Researcher: The target is a glycan binding protein Y3-like domain-containing protein from an unclassified Monosporascus, possibly just one domain of it. What is the site like?

Modeller: It spans several strands, neighbouring loops and a little helix. All structures and binding effects here are predictions, not experimental measurements.

Researcher: The target sequence is: MHTSFLVIVTAASSVLGGCFSGGENWATQKAIALSKAQDVCNNKYSKATFGSGQALGACYALDSDKQVDFVLEYIGGDTRTISAAECYDGFQKEINGCDHGGSTAYTNWKYTADPNAGACAPN

The starting design, a 94-residue minibinder, is: GMVRRYRRRAAEDPSRIIIALVFEMEPGRFEALVGMASVEGDVFWFQADRSITLEARSLAEIERKVRRAVARRYGREALRRMRFTKSALQPNAV

Predicted complex (target, then binder):
């Protein structure tokens, strides 16, 4: 629904998504999630060229019995790269600002950071 | 958060995994990404097929759309090999 904000256009970027209302939470593991977000941004996402609509994802183990999915999607046209700093800033907002993770689209990038129970490679 | 993860290794190439990630974005709104995954070290990597964007208002509807998308893109045999792990409000533990 693109027309939900009648009065605040500049804040509209924050309304194209948000925090998950349910599911696993970070509990005490935000710090390790932030460390893994920095890792994926430094070593993978900032080194990729994204096509229009392409999403890349990574699942990292957190402490025991939890994992995190980081999904980065380019939602603009043509192709684009992202700096490690811009990548991290998007993910840290979903970690620090959302107790159950979140998924938020901005002008060019959609960031998803989602804690889940269990291991990354289920059998 | 993620409520279901759907995966299956292709029989001829065990390093290639067809996966669907299903997210409940908010009550009554589901999104899914369908694509290929691989394991590298202790990290599970995923690349979504950018031609597949799926949304639905219920878990049952998004599951039907995922199955259709997998069958259309990767064939019905790939669909028959997919294992659907159930989780109500929590990611599945495997």

Take binder glycine 1 to asparagine. The glycine grazes target Phe20, Gly22 and Asp114. Is the variant predicted to lose affinity?

Modeller: No, predicted affinity is preserved. Asn1 only brushes target Asp114 and Asn116, so this end probably contributes little. The start remains the working design.

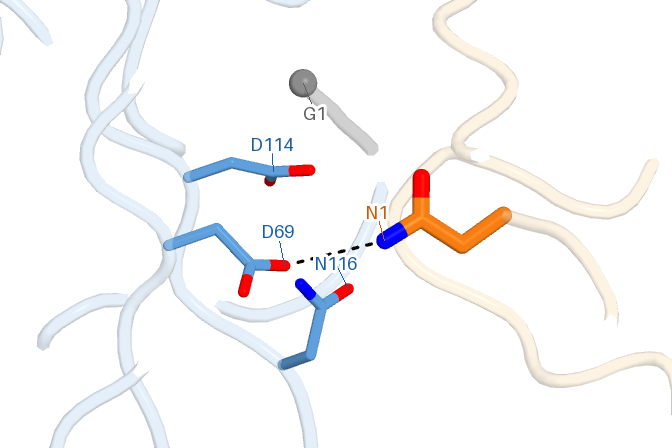
Glycine 1 to asparagine, with the old residue gray, the new orange, and target Asp69, Asp114 and Asn116 blue. Each close-up shows one of several predicted models, with close polar atoms joined by dashes; the discussion ignores those that don't recur across predictions.

Researcher: I'm tempted to drop proline 27 to histidine, in a loop that skims target Ser21. Would I miss a better binder?

Modeller: No, drop it; predicted binding declines sharply. The binder sits differently, and His27 finds no lasting partner. Proline's rigidity may hold the loop in shape.

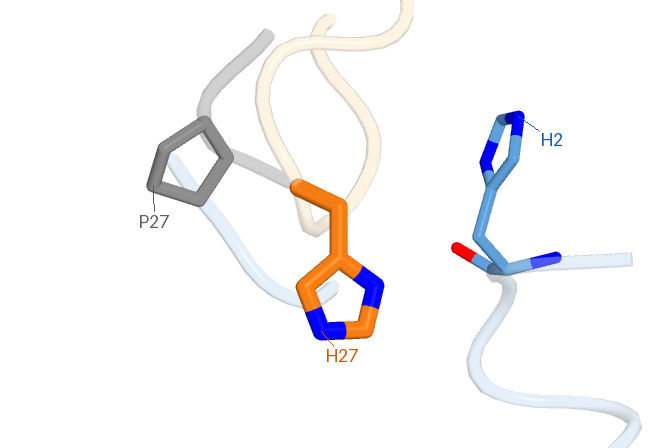
Proline 27 to histidine, with target His2.

Researcher: Combine methionine 25 to leucine, valine 43 to phenylalanine and arginine 50 to histidine. The originals rest on target Phe20, Tyr60 and the Gly53–Gln54 pair, respectively. A weaker or stronger partner?

Modeller: Weaker, the predictions suggest. Phe43 adds target Lys44 and Ala58, but Leu25 and His50 make only faint contact, and binder Phe44 loses its backbone hydrogen bond to target Cys59. No single mutation can be blamed.

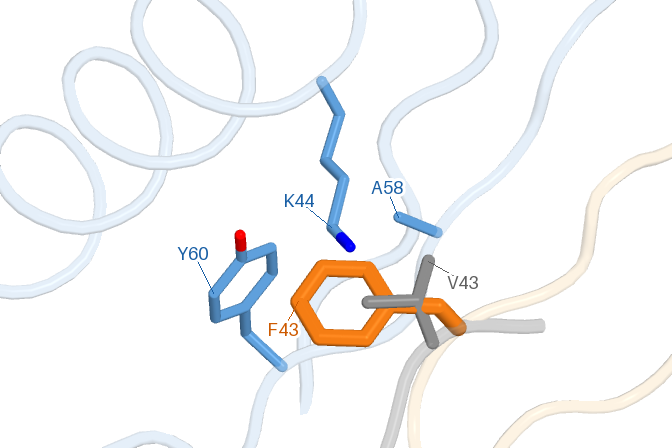
Valine 43 to phenylalanine, with target Lys44, Ala58 and Tyr60.

Researcher: Categorise glutamate 31 to aspartate, in the binder's third strand. The glutamate forms a salt bridge with target Lys110.

Modeller: Affinity-reducing, as modelled. The bridge survives, but the binder shifts and its Met25 leaves target Phe20. The shorter acid may need that shift to reach the lysine.

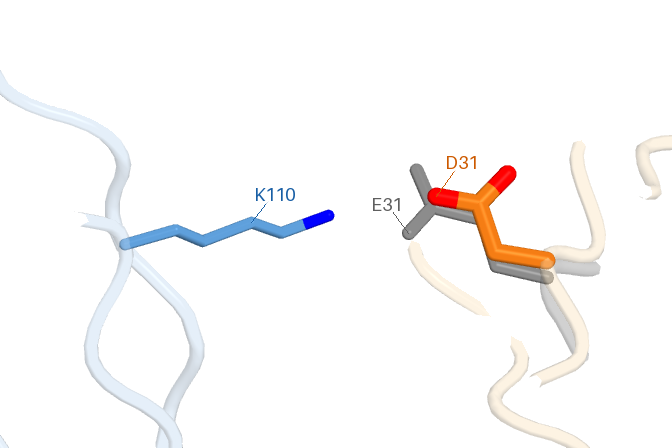
Glutamate 31 to aspartate, with target Lys110.

Researcher: What's the verdict on methionine 25 to isoleucine, phenylalanine 46 to leucine and leucine 89 to alanine? Met25 lies against target Phe20, Phe46 against Gly57 with a backbone bond, and Leu89 grazes Gly23.

Modeller: Unfavorable: much weaker predicted binding. Ile25 keeps target Phe20 and adds a backbone bond to Ser21, while Ala89 brushes Ala117. Leu46 bonds to target Ala55 instead, and the Cys59 bond goes, suggesting the binder's fourth strand slips along its partner.

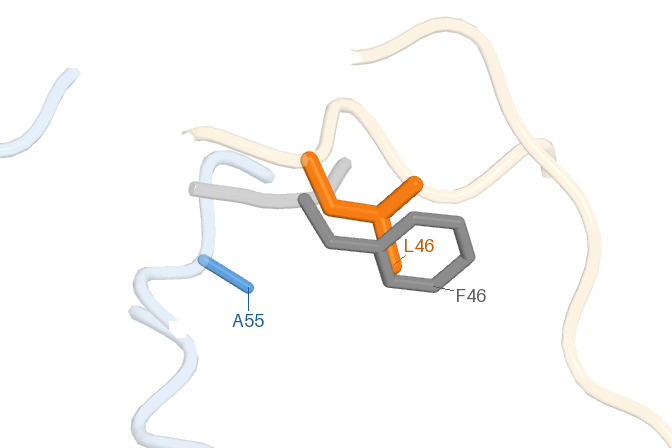
Phenylalanine 46 to leucine, with target Ala55.

Researcher: Take glutamate 24 to glutamine, glutamate 40 to serine and alanine 48 to glycine. Glu24 skims target Phe20, Glu40 forms a salt bridge with Lys44, and Ala48 pairs its backbone with Ala55. Does this favour binding?

Modeller: It strongly disfavours predicted binding. Gln24 still skims target Phe20, but the bridge and backbone bond vanish, and binder Gln47 leaves target Leu56. Lost charge and a floppier loop could both contribute.

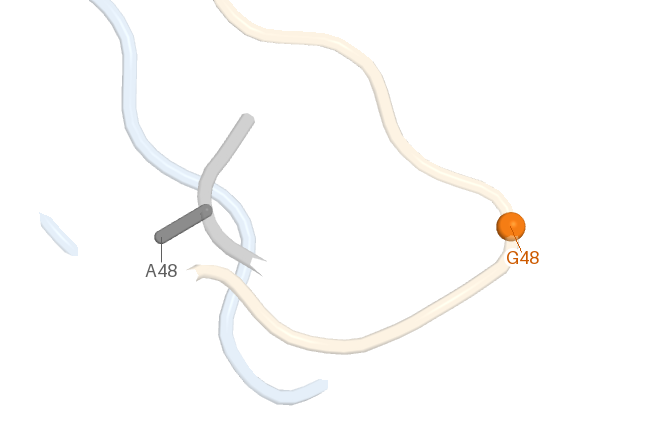
Alanine 48 to glycine, with no target residue close enough to draw.

Researcher: Binder Gln47, in the fourth strand, lies against target Leu56. Does glutamine 47 to tyrosine lose affinity?

Modeller: Yes, predicted affinity is lost. Tyr47 settles on target Gln54, and both the Lys110 bridge and Cys59 bond disappear. The bulky ring may push the binder off its seat.

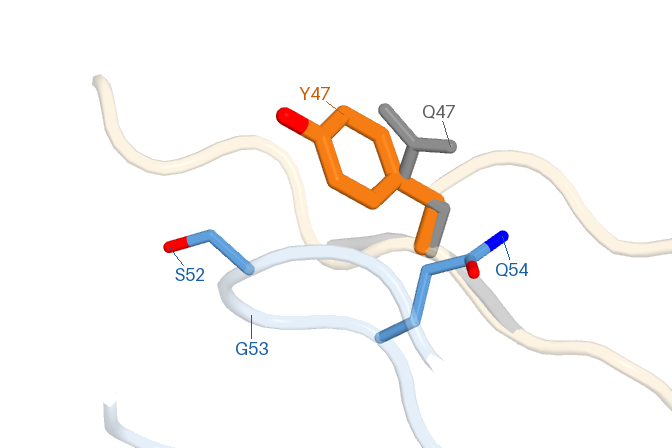
Glutamine 47 to tyrosine, with target Ser52, Gly53 and Gln54.

Researcher: I'm tempted to drop glutamate 24 to aspartate, where the glutamate only skims target Phe20. Would I miss a better binder?

Modeller: No, it is predicted to bind about the same. Asp24 is equally peripheral. Binder Phe23 and Met25 lose their packing on target Asp114 and Phe20, apparently at little cost.

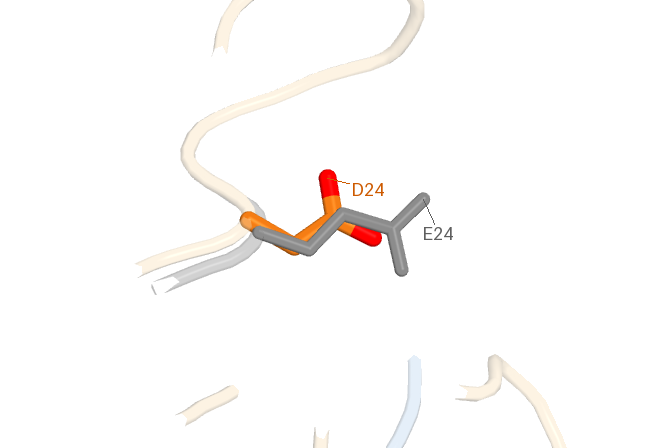
Glutamate 24 to aspartate, with no target residue close enough to draw.

Researcher: Binder Arg50, in a loop, leans on target Gly53 and Gln54. Does arginine 50 to proline make a weaker or stronger partner?

Modeller: Stronger, by prediction, and it becomes the working design. Pro50 only brushes target Ser52, Gly53 and Gln54, so contacts don't explain the gain. Proline may stiffen the loop in a useful shape.

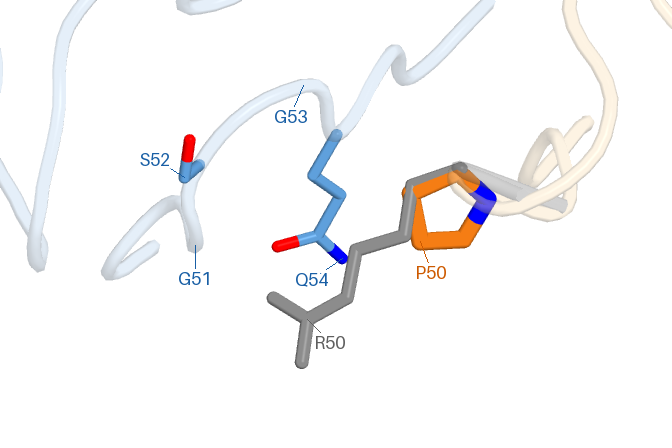
Arginine 50 to proline, with target Gly51, Ser52, Gly53 and Gln54.

Researcher: Categorise valine 43 to glycine. This loop valine rests on target Tyr60.

Modeller: Affinity-neutral, as computed, so it isn't adopted. The binder sits differently, with Gly43 grazing target Cys59 and Cys120. The tyrosine contact seems dispensable.

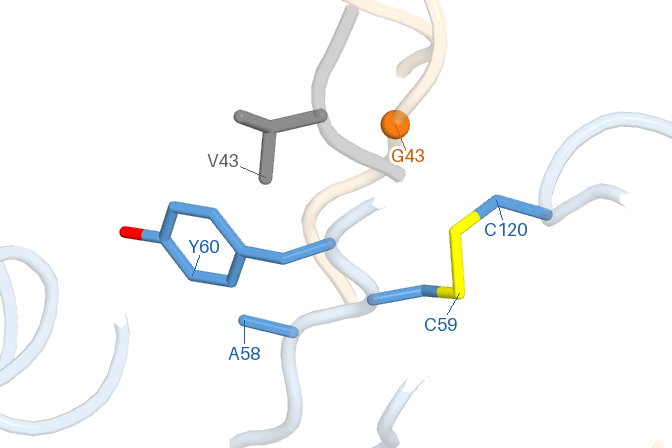
Valine 43 to glycine, with target Ala58, Cys59, Tyr60 and Cys120.

Researcher: What's the verdict on methionine 2 to alanine, phenylalanine 46 to leucine and alanine 48 to leucine? The original backbones bond to target Asp114, Gly57 and Ala55, respectively.

Modeller: Unfavorable: far weaker predicted binding. Ala2 loses contact, and Leu48 lies on target Ala55 and Glu73. Leu46 again bonds to target Ala55 while the Cys59 bond breaks. That suggests the same slippage, though leucine 46 is never tested alone.

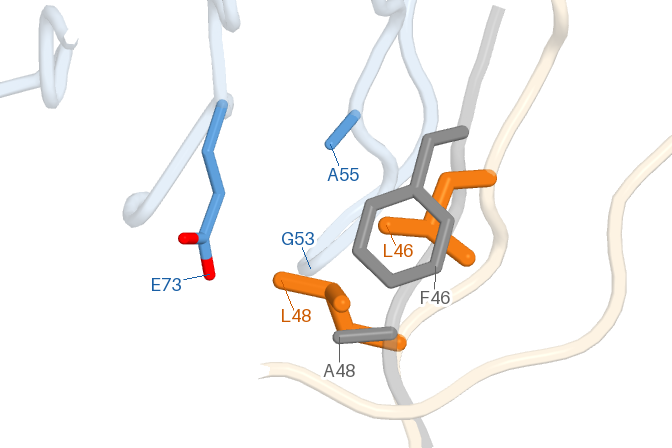
Phenylalanine 46 to leucine and alanine 48 to leucine, with target Gly53, Ala55 and Glu73.

Researcher: Binder Arg5, in the first strand, forms a salt bridge with target Asp69. Does arginine 5 to serine favour binding?

Modeller: It heavily disfavours predicted binding. Ser5 holds no steady contact, and the binder shifts, losing the bond to target Cys59. Short, neutral serine probably cannot replace a charged anchor.

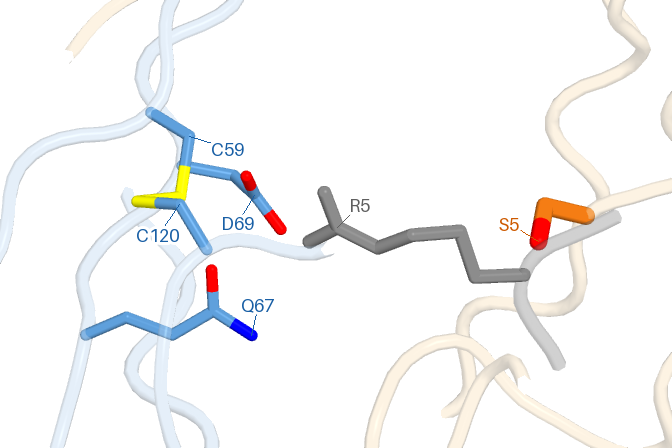
Arginine 5 to serine, with target Cys59, Gln67, Asp69 and Cys120.

Researcher: Does phenylalanine 46 to histidine lose affinity? The phenylalanine covers target Gly57 and bonds to its backbone.

Modeller: Yes, predicted affinity is lost. His46 keeps both interactions. The binder shifts, its Phe23 gaining target Phe20 and Thr112 as Met25 loses Phe20, but these contacts offer no clear explanation.

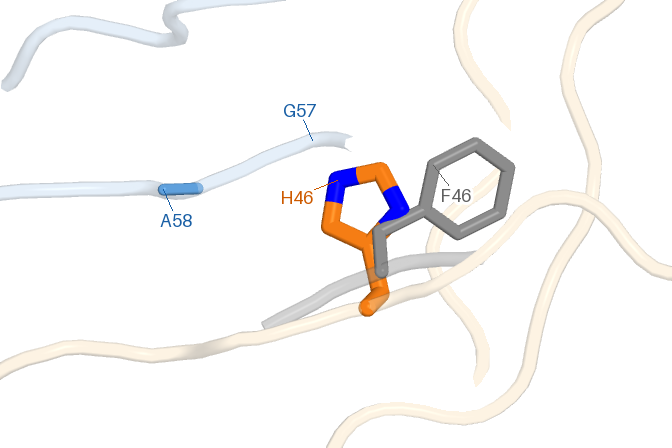
Phenylalanine 46 to histidine, with target Gly57 and Ala58.

Researcher: I'm tempted to drop glutamate 31 to arginine, at the bridge to target Lys110. Would I miss a better binder?

Modeller: No, drop it; predicted binding falls steeply. Arg31 puts a positive charge beside the lysine, and the binder shifts, probably because attraction turns to repulsion.

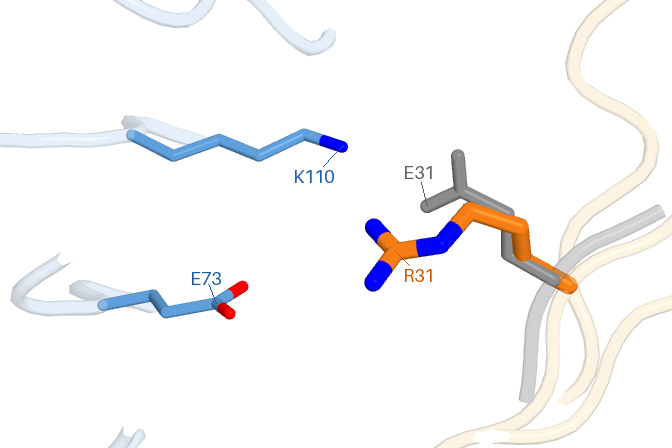
Glutamate 31 to arginine, with target Glu73 and Lys110.

Researcher: Combine valine 43 to glycine, phenylalanine 46 to arginine and alanine 48 to isoleucine. The originals contact target Tyr60, Gly57 and Ala55, respectively. Weaker or stronger?

Modeller: Stronger, it appears from the predictions, and this is now the working design. Gly43 takes over the backbone bond to target Cys59, Arg46 lies on Leu56, and Ile48 has no steady partner. Binder Trp45 now pairs with target Gly57, and Met25 with Ser21. The fourth strand seems to settle into a new register, its pairing shifted by one residue. Glycine alone was neutral, so credit goes to the combination.

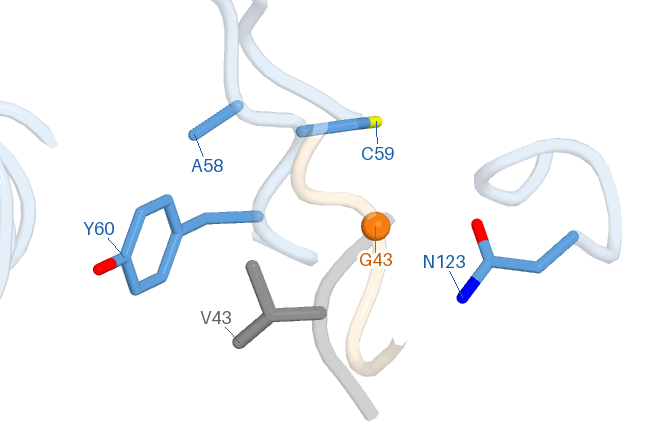
Valine 43 to glycine, with target Ala58, Cys59, Tyr60 and Asn123.

Researcher: Categorise tryptophan 45 to glutamine. The tryptophan now spreads over target Ala55, Leu56, Gly57 and Val71.

Modeller: Strongly affinity-reducing, as modelled. No reliable binding arrangement emerges, so new contacts are uncertain. Smaller, polar glutamine probably cannot cover that nonpolar patch.

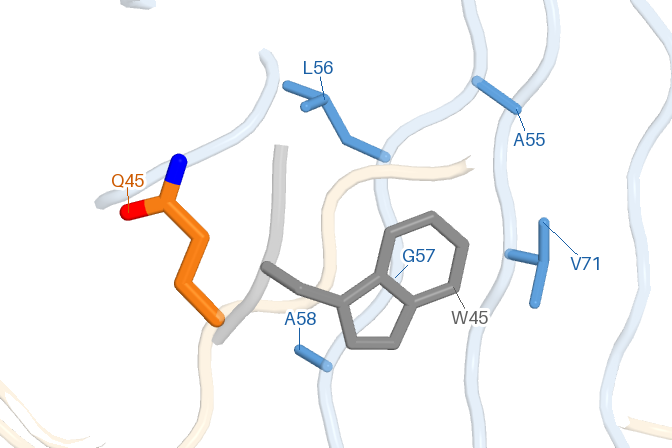
Tryptophan 45 to glutamine, with target Ala55, Leu56, Gly57, Ala58 and Val71.

Researcher: What's the verdict on leucine 33 to tyrosine? From the third strand, the leucine grazes target Ala55, Val71 and Glu73.

Modeller: Unfavorable: much weaker predicted binding. Tyr33 presses on target Glu73 and Lys110 and hydrogen-bonds to the lysine, but binder Ser51 loses a bond to target Gly53. The ring may crowd this polar corner despite adding contacts.

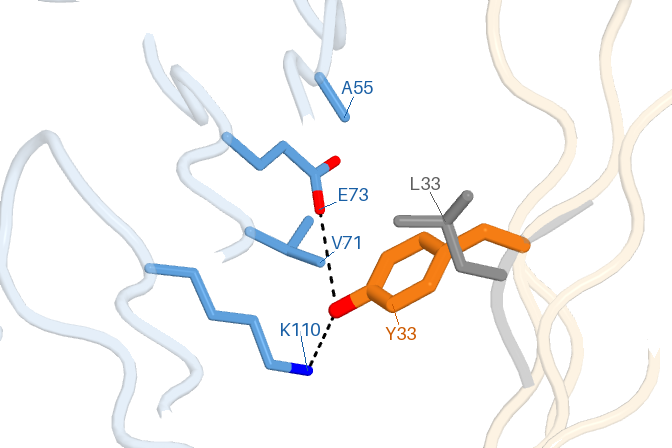
Leucine 33 to tyrosine, with target Ala55, Val71, Glu73 and Lys110.

Researcher: Take arginine 46 to lysine, serine 51 to aspartate and alanine 88 to leucine. Arg46 rests on target Leu56, Ser51 hydrogen-bonds to Gly53 and Glu73, and Ala88 sits on Ala117. Does this favour binding?

Modeller: It greatly disfavours predicted binding. Lys46 keeps target Leu56, Leu88 only grazes Asn116 and Ala117, and binder Gln47 loses a bond to target Ala55. Asp51 brings a negative charge near target Glu73; repulsion is plausible, though not isolated.

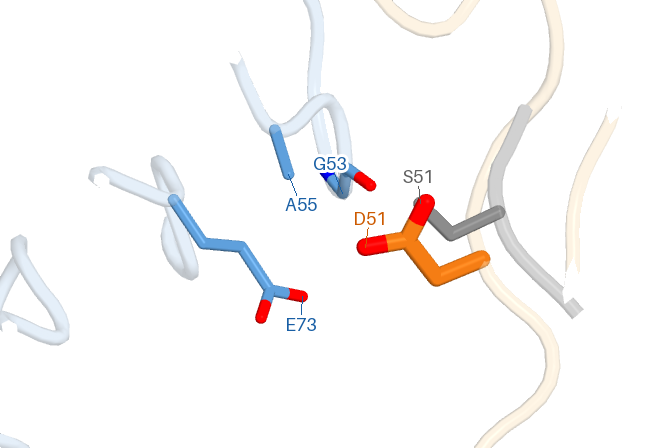
Serine 51 to aspartate, with target Gly53, Ala55 and Glu73.

Researcher: Which candidate is best overall?

Modeller: The working design with Gly43, Arg46, Ile48 and Pro50. It has a confidently modelled interface and is predicted to bind far better than the start.

Its sequence is: GMVRRYRRRAAEDPSRIIIALVFEMEPGRFEALVGMASVEGDGFWRQIDPSITLEARSLAEIERKVRRAVARRYGREALRRMRFTKSALQPNAV

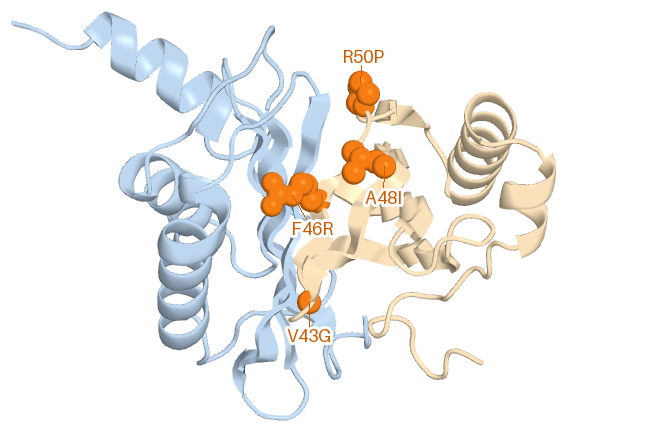
The final complex, with the target pale blue, the binder pale orange and side chains that differ from the start as orange spheres.

Researcher: What does this target want from a binder?

Modeller: The predictions favor backbone pairing along the target strand from Gly53 to Cys59, through binder Gly43, Trp45, Gln47 and Ser51. They favor a large aromatic at 45 over the nonpolar patch, a long positive side chain at 5 for target Asp69, and glutamate at 31 for target Lys110. Binder Phe23 and Met25 cover target Phe20, small neutral Ser51 bonds to target Glu73, and prolines suit loop positions 27 and 50.

They argue against shortening or reversing those charged anchors, placing tyrosine at 33 or 47 and, less certainly, putting an acid at 51. Added contacts alone are a poor guide, and mutations around the fourth strand are best judged together, since they can change how it pairs.